# Mutations at the interface between a minibinder and a macro domain

## The starting interface

The starting design was a 75-residue minibinder that rested helices 1 and 3 against its target, a macro domain-containing protein. All structures and binding effects described here were computed with a model, and none was measured.

Target sequence: MEVRVGKARIKVVLGDITEQDTEAITNAANDHLWMGTGVAGAIKSKGGETIELEAMKQGPIPIGSAVVTSAGKLPQRYVVHAAVMGQRLEATEDSIRDATRSTILLCEEKRISSVSLPAFGTGVGRFPAARCAEIMVDACIDTLLNTKNISEVRLVLFDKPTYDKFVSTLESRFKRR

Starting binder sequence: PKKKLNRDQAIDAITELTPLVIRESDDTERIDELIENVQAFLDEELAKGPDDKLADYQDFLDFLTRVYQAQLAAQ

Folding the sequences together gives this model.
Amino acid sequence: MEVRVGKARIKVVLGDITEQDTEAITNAANDHLWMGTGVAGAIKSKGGETIELEAMKQGPIPIGSAVVTSAGKLPQRYVVHAAVMGQRLEATEDSIRDATRSTILLCEEKRISSVSLPAFGTGVGRFPAARCAEIMVDACIDTLLNTKNISEVRLVLFDKPTYDKFVSTLESRFKRR
Amino acid sequence: PKKKLNRDQAIDAITELTPLVIRESDDTERIDELIENVQAFLDEELAKGPDDKLADYQDFLDFLTRVYQAQLAAQ
Repeated sequence: MEVRVGKARIKVVLGDITEQDTEAITNAANDHLWMGTGVAGAIKSKGGETIELEAMKQGPIPIGSAVVTSAGKLPQRYVVHAAVMGQRLEATEDSIRDATRSTILLCEEKRISSVSLPAFGTGVGRFPAARCAEIMVDACIDTLLNTKNISEVRLVLFDKPTYDKFVSTLESRFKRR
Repeated sequence: PKKKLNRDQAIDAITELTPLVIRESDDTERIDELIENVQAFLDEELAKGPDDKLADYQDFLDFLTRVYQAQLAAQ
């Protein structure tokens, strides 16, 4: 599923974020930027521990902010590490919103033309997927209205139930006038 | 273990441990104490059943321990 927002598109896909062909992929990070399991684990496993070491040297960062590292052995050019939680591994509506915005704006600033994001906070944080979809979709729309350089934000969901919630949320925003 | 931690204390301990290891602190007594206490907490709690957050803390503690042991071997 795909929609246009400003000069960019939002695309929702069911799949593995590490297999995406966007220029960057996003890690749902904690604020000290160490990488555990879930999305972070997949990125570290396929890309190598150098990604984690590069990220941790830039940390800690404020919750809701983001930094960029190389992608190690992954085929993408960059990993964006978005701090969606603190050391208690708990995400909030504000942290998800701010991390989504920060990821897109960081890509815009660095002239990264496409970025894939996972569902923030739904892994170890157990943040409800339906509410996550609302927050992230709205933040993507709001942020992309004013960007000039980024051409694609891809929301990549590993499981079908979460994918369906992101699709239905995006449909609801573009079926209303 | 020298100190039995609750969950909040274990999270605080691993948070303190992180910069000590990454910045190669020479306070090896404190590093050893933090590793021991956090590991004891994780062993006890994970014996009660799987927990995604505890698994992440265990994975991170294992990583910090490997980094620390490599630092000691290089000394």

Helix 3 supplied most of the interface. At one end, binder D52 and K53 lay against target V124 and formed salt bridges with target R126 and E90, respectively. In the middle, binder D56, Y57 and F60 gathered around W34 in a target loop, while binder D59 paired with target K44. Farther along, binder F63 and R66 met the target helix bearing E49, E52 and L53.

On helix 1, binder D8 and I11 engaged the target loop containing Q87 and R88, and binder I22 touched target M56. Each round introduced one mutation into the incumbent, the best design up to that point.

## Helix 1 and the middle of helix 3

In round 1, P19I was predicted to be harmless but no improvement, so the starting design remained the incumbent. Neither proline nor isoleucine kept a steady contact with the target from this helix 1 position.

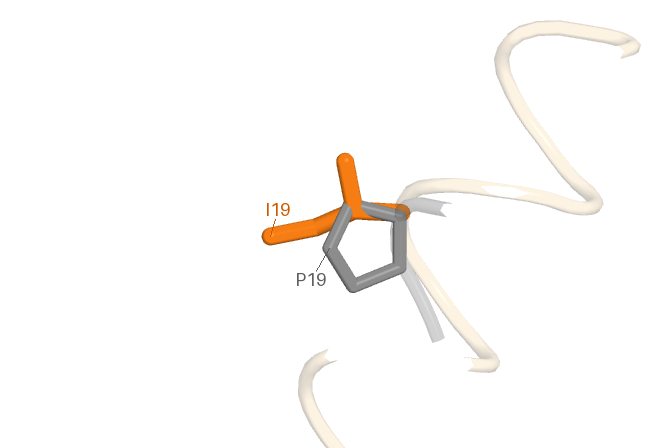
The P19I site, with the old side chain in gray and the new one in orange; target residues, blue in close-ups, are too distant to appear here. Here and below, any dashes link polar atoms that lie close in one sampled model; a bond that most other predictions lack is treated as absent in the text.

Round 2 tested Y57S, which was predicted to weaken binding severely. The tyrosine had rested on target W34 and L89 and formed a hydrogen bond with the backbone of target Q87. With serine, the binder could not be placed with confidence. So short a side chain probably could not span these two loops.

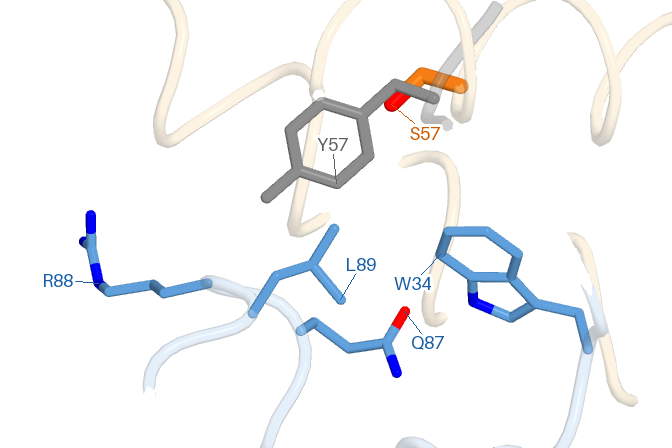
Y57S, shown with target W34, Q87, R88 and L89.

Y57W, in round 3, came out behind in the prediction. Tryptophan preserved the contact with target W34 and the hydrogen bond to Q87, but not the packing against L89. Binder I11 also lost target Q87, and binder D59 lost target K44, suggesting that the larger ring shifted the fit.

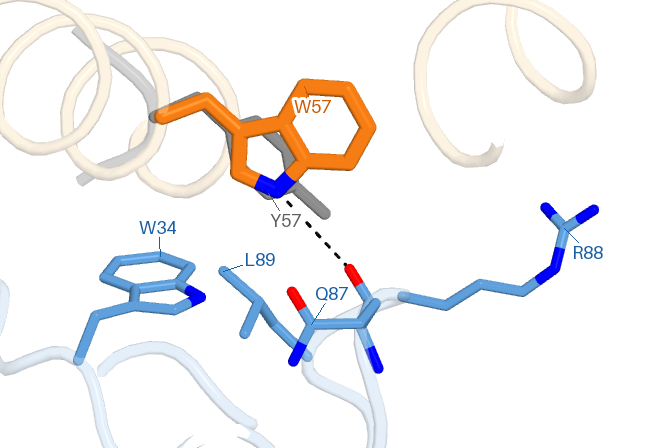
Y57W beside target W34, Q87, R88 and L89.

The round 4 mutation, D59P, was expected to reduce affinity. It removed the salt bridge to target K44 and supplied no lasting contact in exchange. Proline also lacks the backbone NH used in helical hydrogen bonding, so distortion of helix 3 may have contributed.

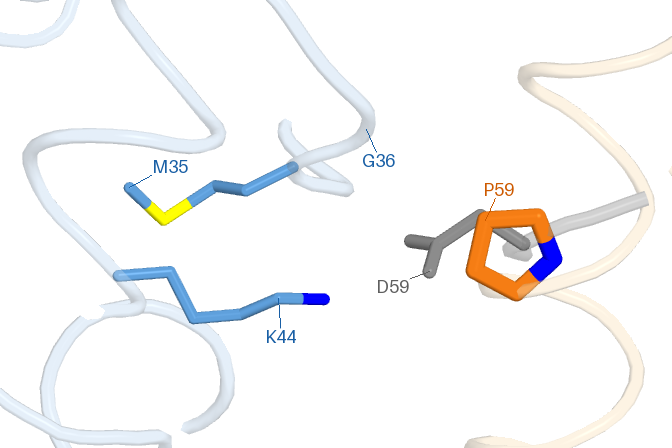
D59P near target M35, G36 and K44.

## Helix 3 against the target helix

In round 5, R66N was computed to be neutral and was not kept. Asparagine gave up the salt bridge to target E49 without finding another partner, which implied that this charge pair added little.

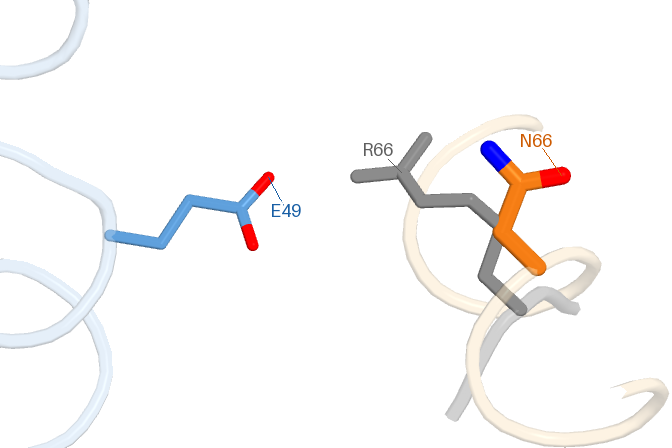
R66N with target E49.

F63I was predicted to be harmful in round 6. Phenylalanine had lain across target E49, E52 and L53, whereas isoleucine only grazed target K44 and E52, and the bridge from binder D59 to K44 disappeared. The shorter, β-branched side chain seemed poorly shaped to cover this helical surface.

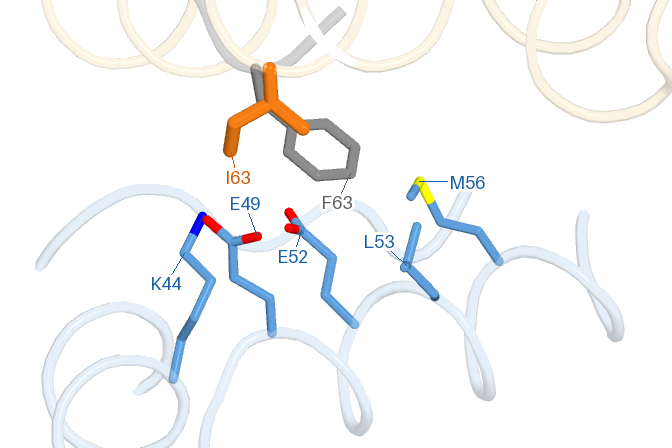
F63I among target K44, E49, E52, L53 and M56.

## The target loops and the neighboring helix

Round 7 introduced K53P, which was expected to reduce affinity sharply. Lysine had laid its aliphatic stem against target L89 and V124 and paired its charge with target E90. The variant had no reliable binding pose. Loss of these contacts and disruption of helix 3 were both plausible causes, and this mutation could not separate them.

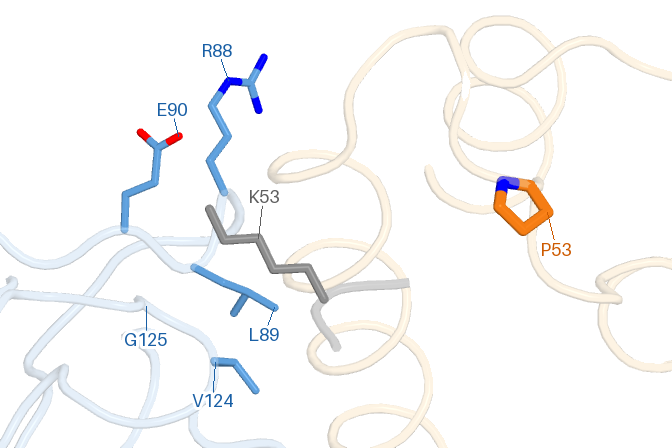
K53P laid onto the earlier design's pose, with target R88, L89, E90, V124 and G125.

In round 8, I11Y was computed to be unfavorable. Isoleucine had fitted against both target Q87 and R88, but tyrosine retained only R88, and binder D59 again parted from target K44. The ring may have been too bulky to sit closely against this loop.

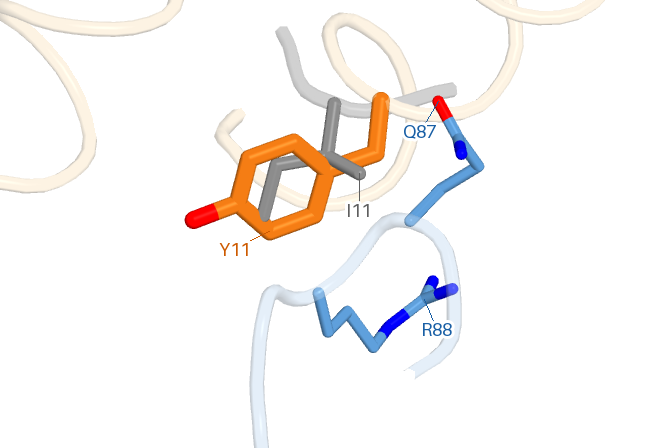
I11Y next to target Q87 and R88.

D56F came out far behind in the prediction for round 9. Aspartate had nestled against target W34, G36 and T37, hydrogen bonding to both the backbone and the side chain of T37. With phenylalanine, the binder's placement became uncertain, probably because a large nonpolar ring could not satisfy this polar site.

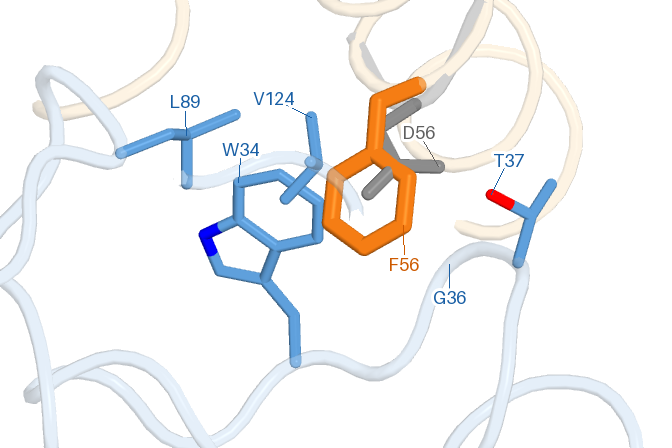
D56F with target W34, G36, T37, L89 and V124.

Round 10 tested F63L, which left predicted binding about level and was not adopted. Leucine touched target E52 but no longer E49 or L53. It may have fared better than isoleucine because it branches farther from the backbone. The bridge from binder D59 to target K44 was also lost, at little apparent cost.

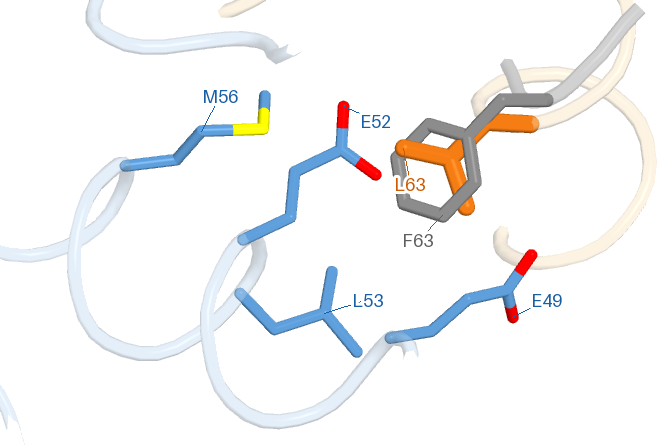
F63L facing target E49, E52, L53 and M56.

In round 11, D8W was predicted to be very harmful. Aspartate had formed a salt bridge with target R88, and no dependable pose emerged with tryptophan. The charge pair may have helped locate helix 1, although the added bulk could also have been responsible.

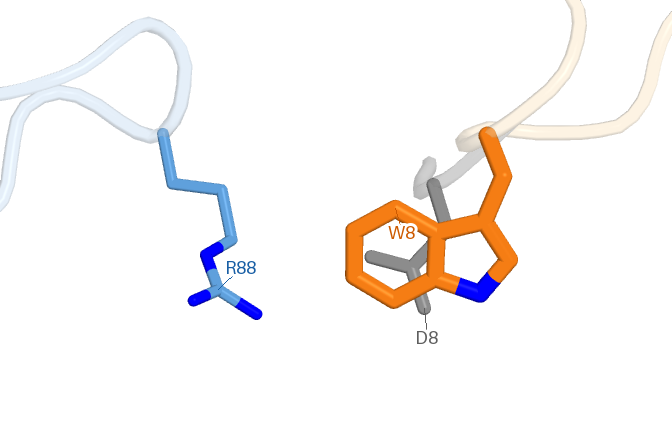
D8W with target R88.

D52W, in round 12, was predicted to weaken binding. Aspartate had touched target V124 and paired with target R126, while tryptophan held neither. A small acidic group appeared to suit this arginine-bearing loop better than a broad hydrophobic surface. The starting design was still the incumbent.

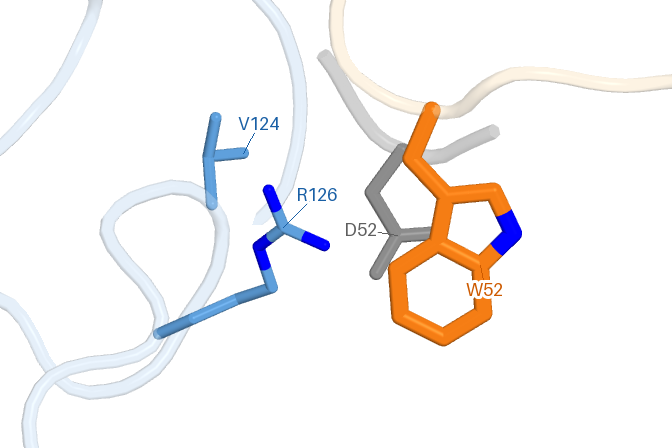
D52W beside target V124 and R126.

## Around target H32, W34 and G36

In round 13, D59A was expected to enhance affinity, and the variant became the incumbent. Alanine exchanged the salt bridge to target K44 for packing against target G36, and binder D56 gained contacts with target L89 and V124. A small, helix-favoring residue may have let helix 3 settle closer to the loop. Because alanine and proline both removed the bridge, the penalty for D59P more likely arose from proline itself.

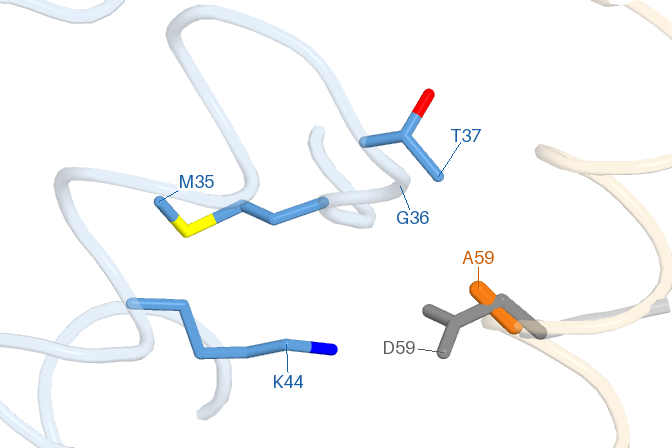
D59A near target M35, G36, T37 and K44.

Round 14 added F60N to the D59A design; it came out ahead in the prediction and was carried forward. Asparagine stayed against target W34 but gave up the ring's contact with target M56. On helix 1, binder D12 gained a salt bridge to target R88, binder T15 met target Q87, and binder I22 reached target K57. Removing bulk from helix 3 may have allowed helix 1 to approach more closely.

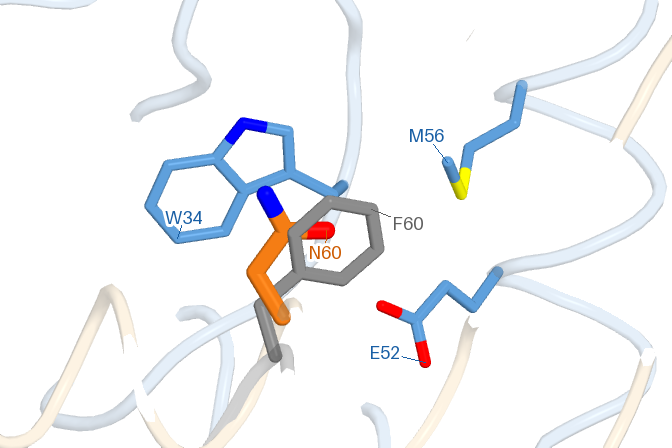
F60N with target W34, E52 and M56.

Round 15 applied P19I to the D59A+F60N incumbent, where it was predicted to strengthen binding and was retained. Proline had made no persistent contact. Isoleucine only brushed target H32, but binder T15 now packed against that histidine as well. Replacing proline may have regularized helix 1. The contrast with round 1 suggested that the benefit depended on one or both of the helix 3 mutations.

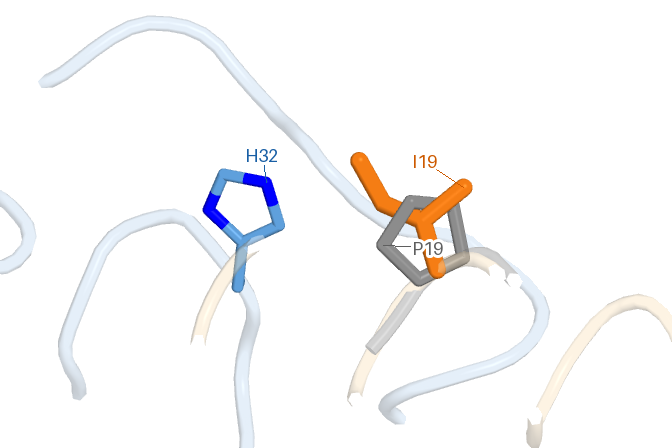
P19I beside target H32.

## Helix 3 at target M56 and T37

In round 16, F63M was computed to make little difference, and D59A+F60N+P19I remained the incumbent. In that design, phenylalanine covered target E49, E52, L53 and M56. Methionine kept E52 and M56, while binder K53 lost a hydrogen bond to the backbone of target R88. Like leucine, a hydrophobic residue without β-branching seemed an adequate substitute.

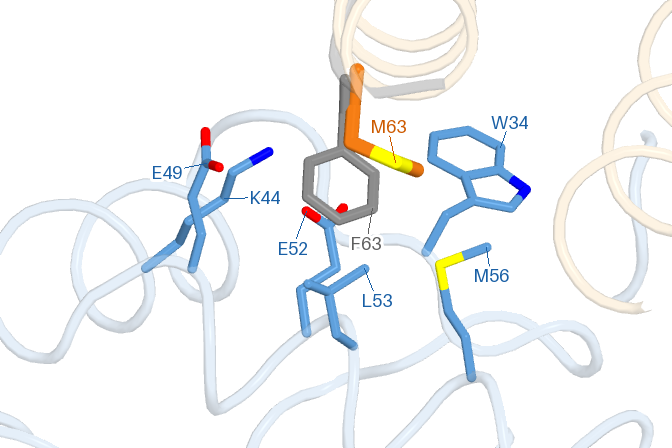
F63M among target W34, K44, E49, E52, L53 and M56.

D56E, in round 17, was expected to leave affinity essentially unchanged and did not displace the incumbent. Glutamate preserved the hydrogen bonds to target T37 and the contacts with target W34 and G36. It also packed against target T37, L89 and V124, which aspartate no longer did in this incumbent. The shared carboxylate therefore appeared more important than the extra packing.

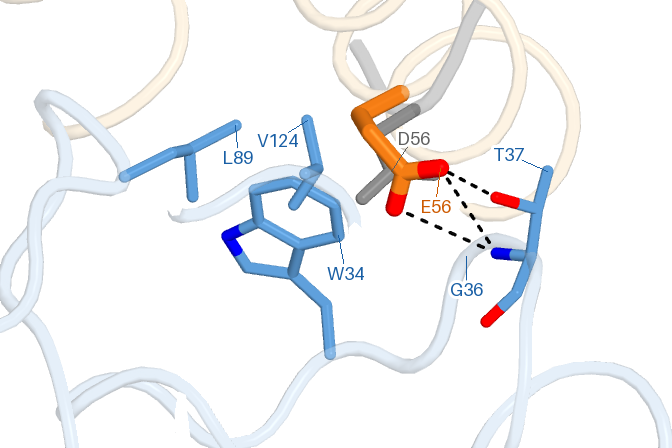
D56E with target W34, G36, T37, L89 and V124.

## The interface as a whole

The best design was P19I+D59A+F60N. It came out far ahead of the starting design in the prediction, and its interface was modelled with confidence.

Final binder sequence: PKKKLNRDQAIDAITELTILVIRESDDTERIDELIENVQAFLDEELAKGPDDKLADYQANLDFLTRVYQAQLAAQ

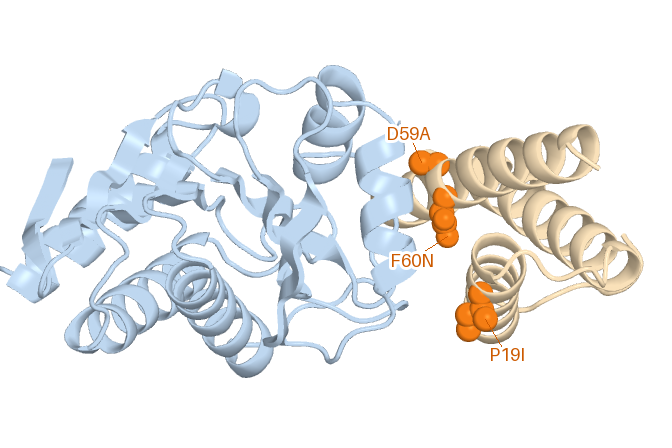
The whole final complex, with the target in pale blue, the binder in pale orange and side chains that differ from the start as orange spheres.

The predictions favored a binder anchored on the target loops. Binder position 56 called for a carboxylate, aspartate or glutamate, to hydrogen bond with target T37. Position 57 did best with tyrosine, which linked target W34, L89 and the Q87 backbone. Binder D8, D52 and K53 complemented target R88, R126 and E90, respectively, and binder I11 fitted against target Q87 and R88. These residues appeared worth preserving, although each was compared with only one very different replacement.

Beside target G36 and W34, the predictions preferred smaller side chains, alanine at binder position 59 and asparagine at 60, even at the cost of existing contacts. With those in place, isoleucine was favored over proline at 19. Position 63 accepted phenylalanine, leucine or methionine, and the salt bridges to target K44 and E49 appeared dispensable. The changes predicted to be harmful, and so best avoided, were proline at 53 or 59 in helix 3, serine or tryptophan at 57, isoleucine at 63, and the bulky aromatic residues tried at 8, 11, 52 and 56.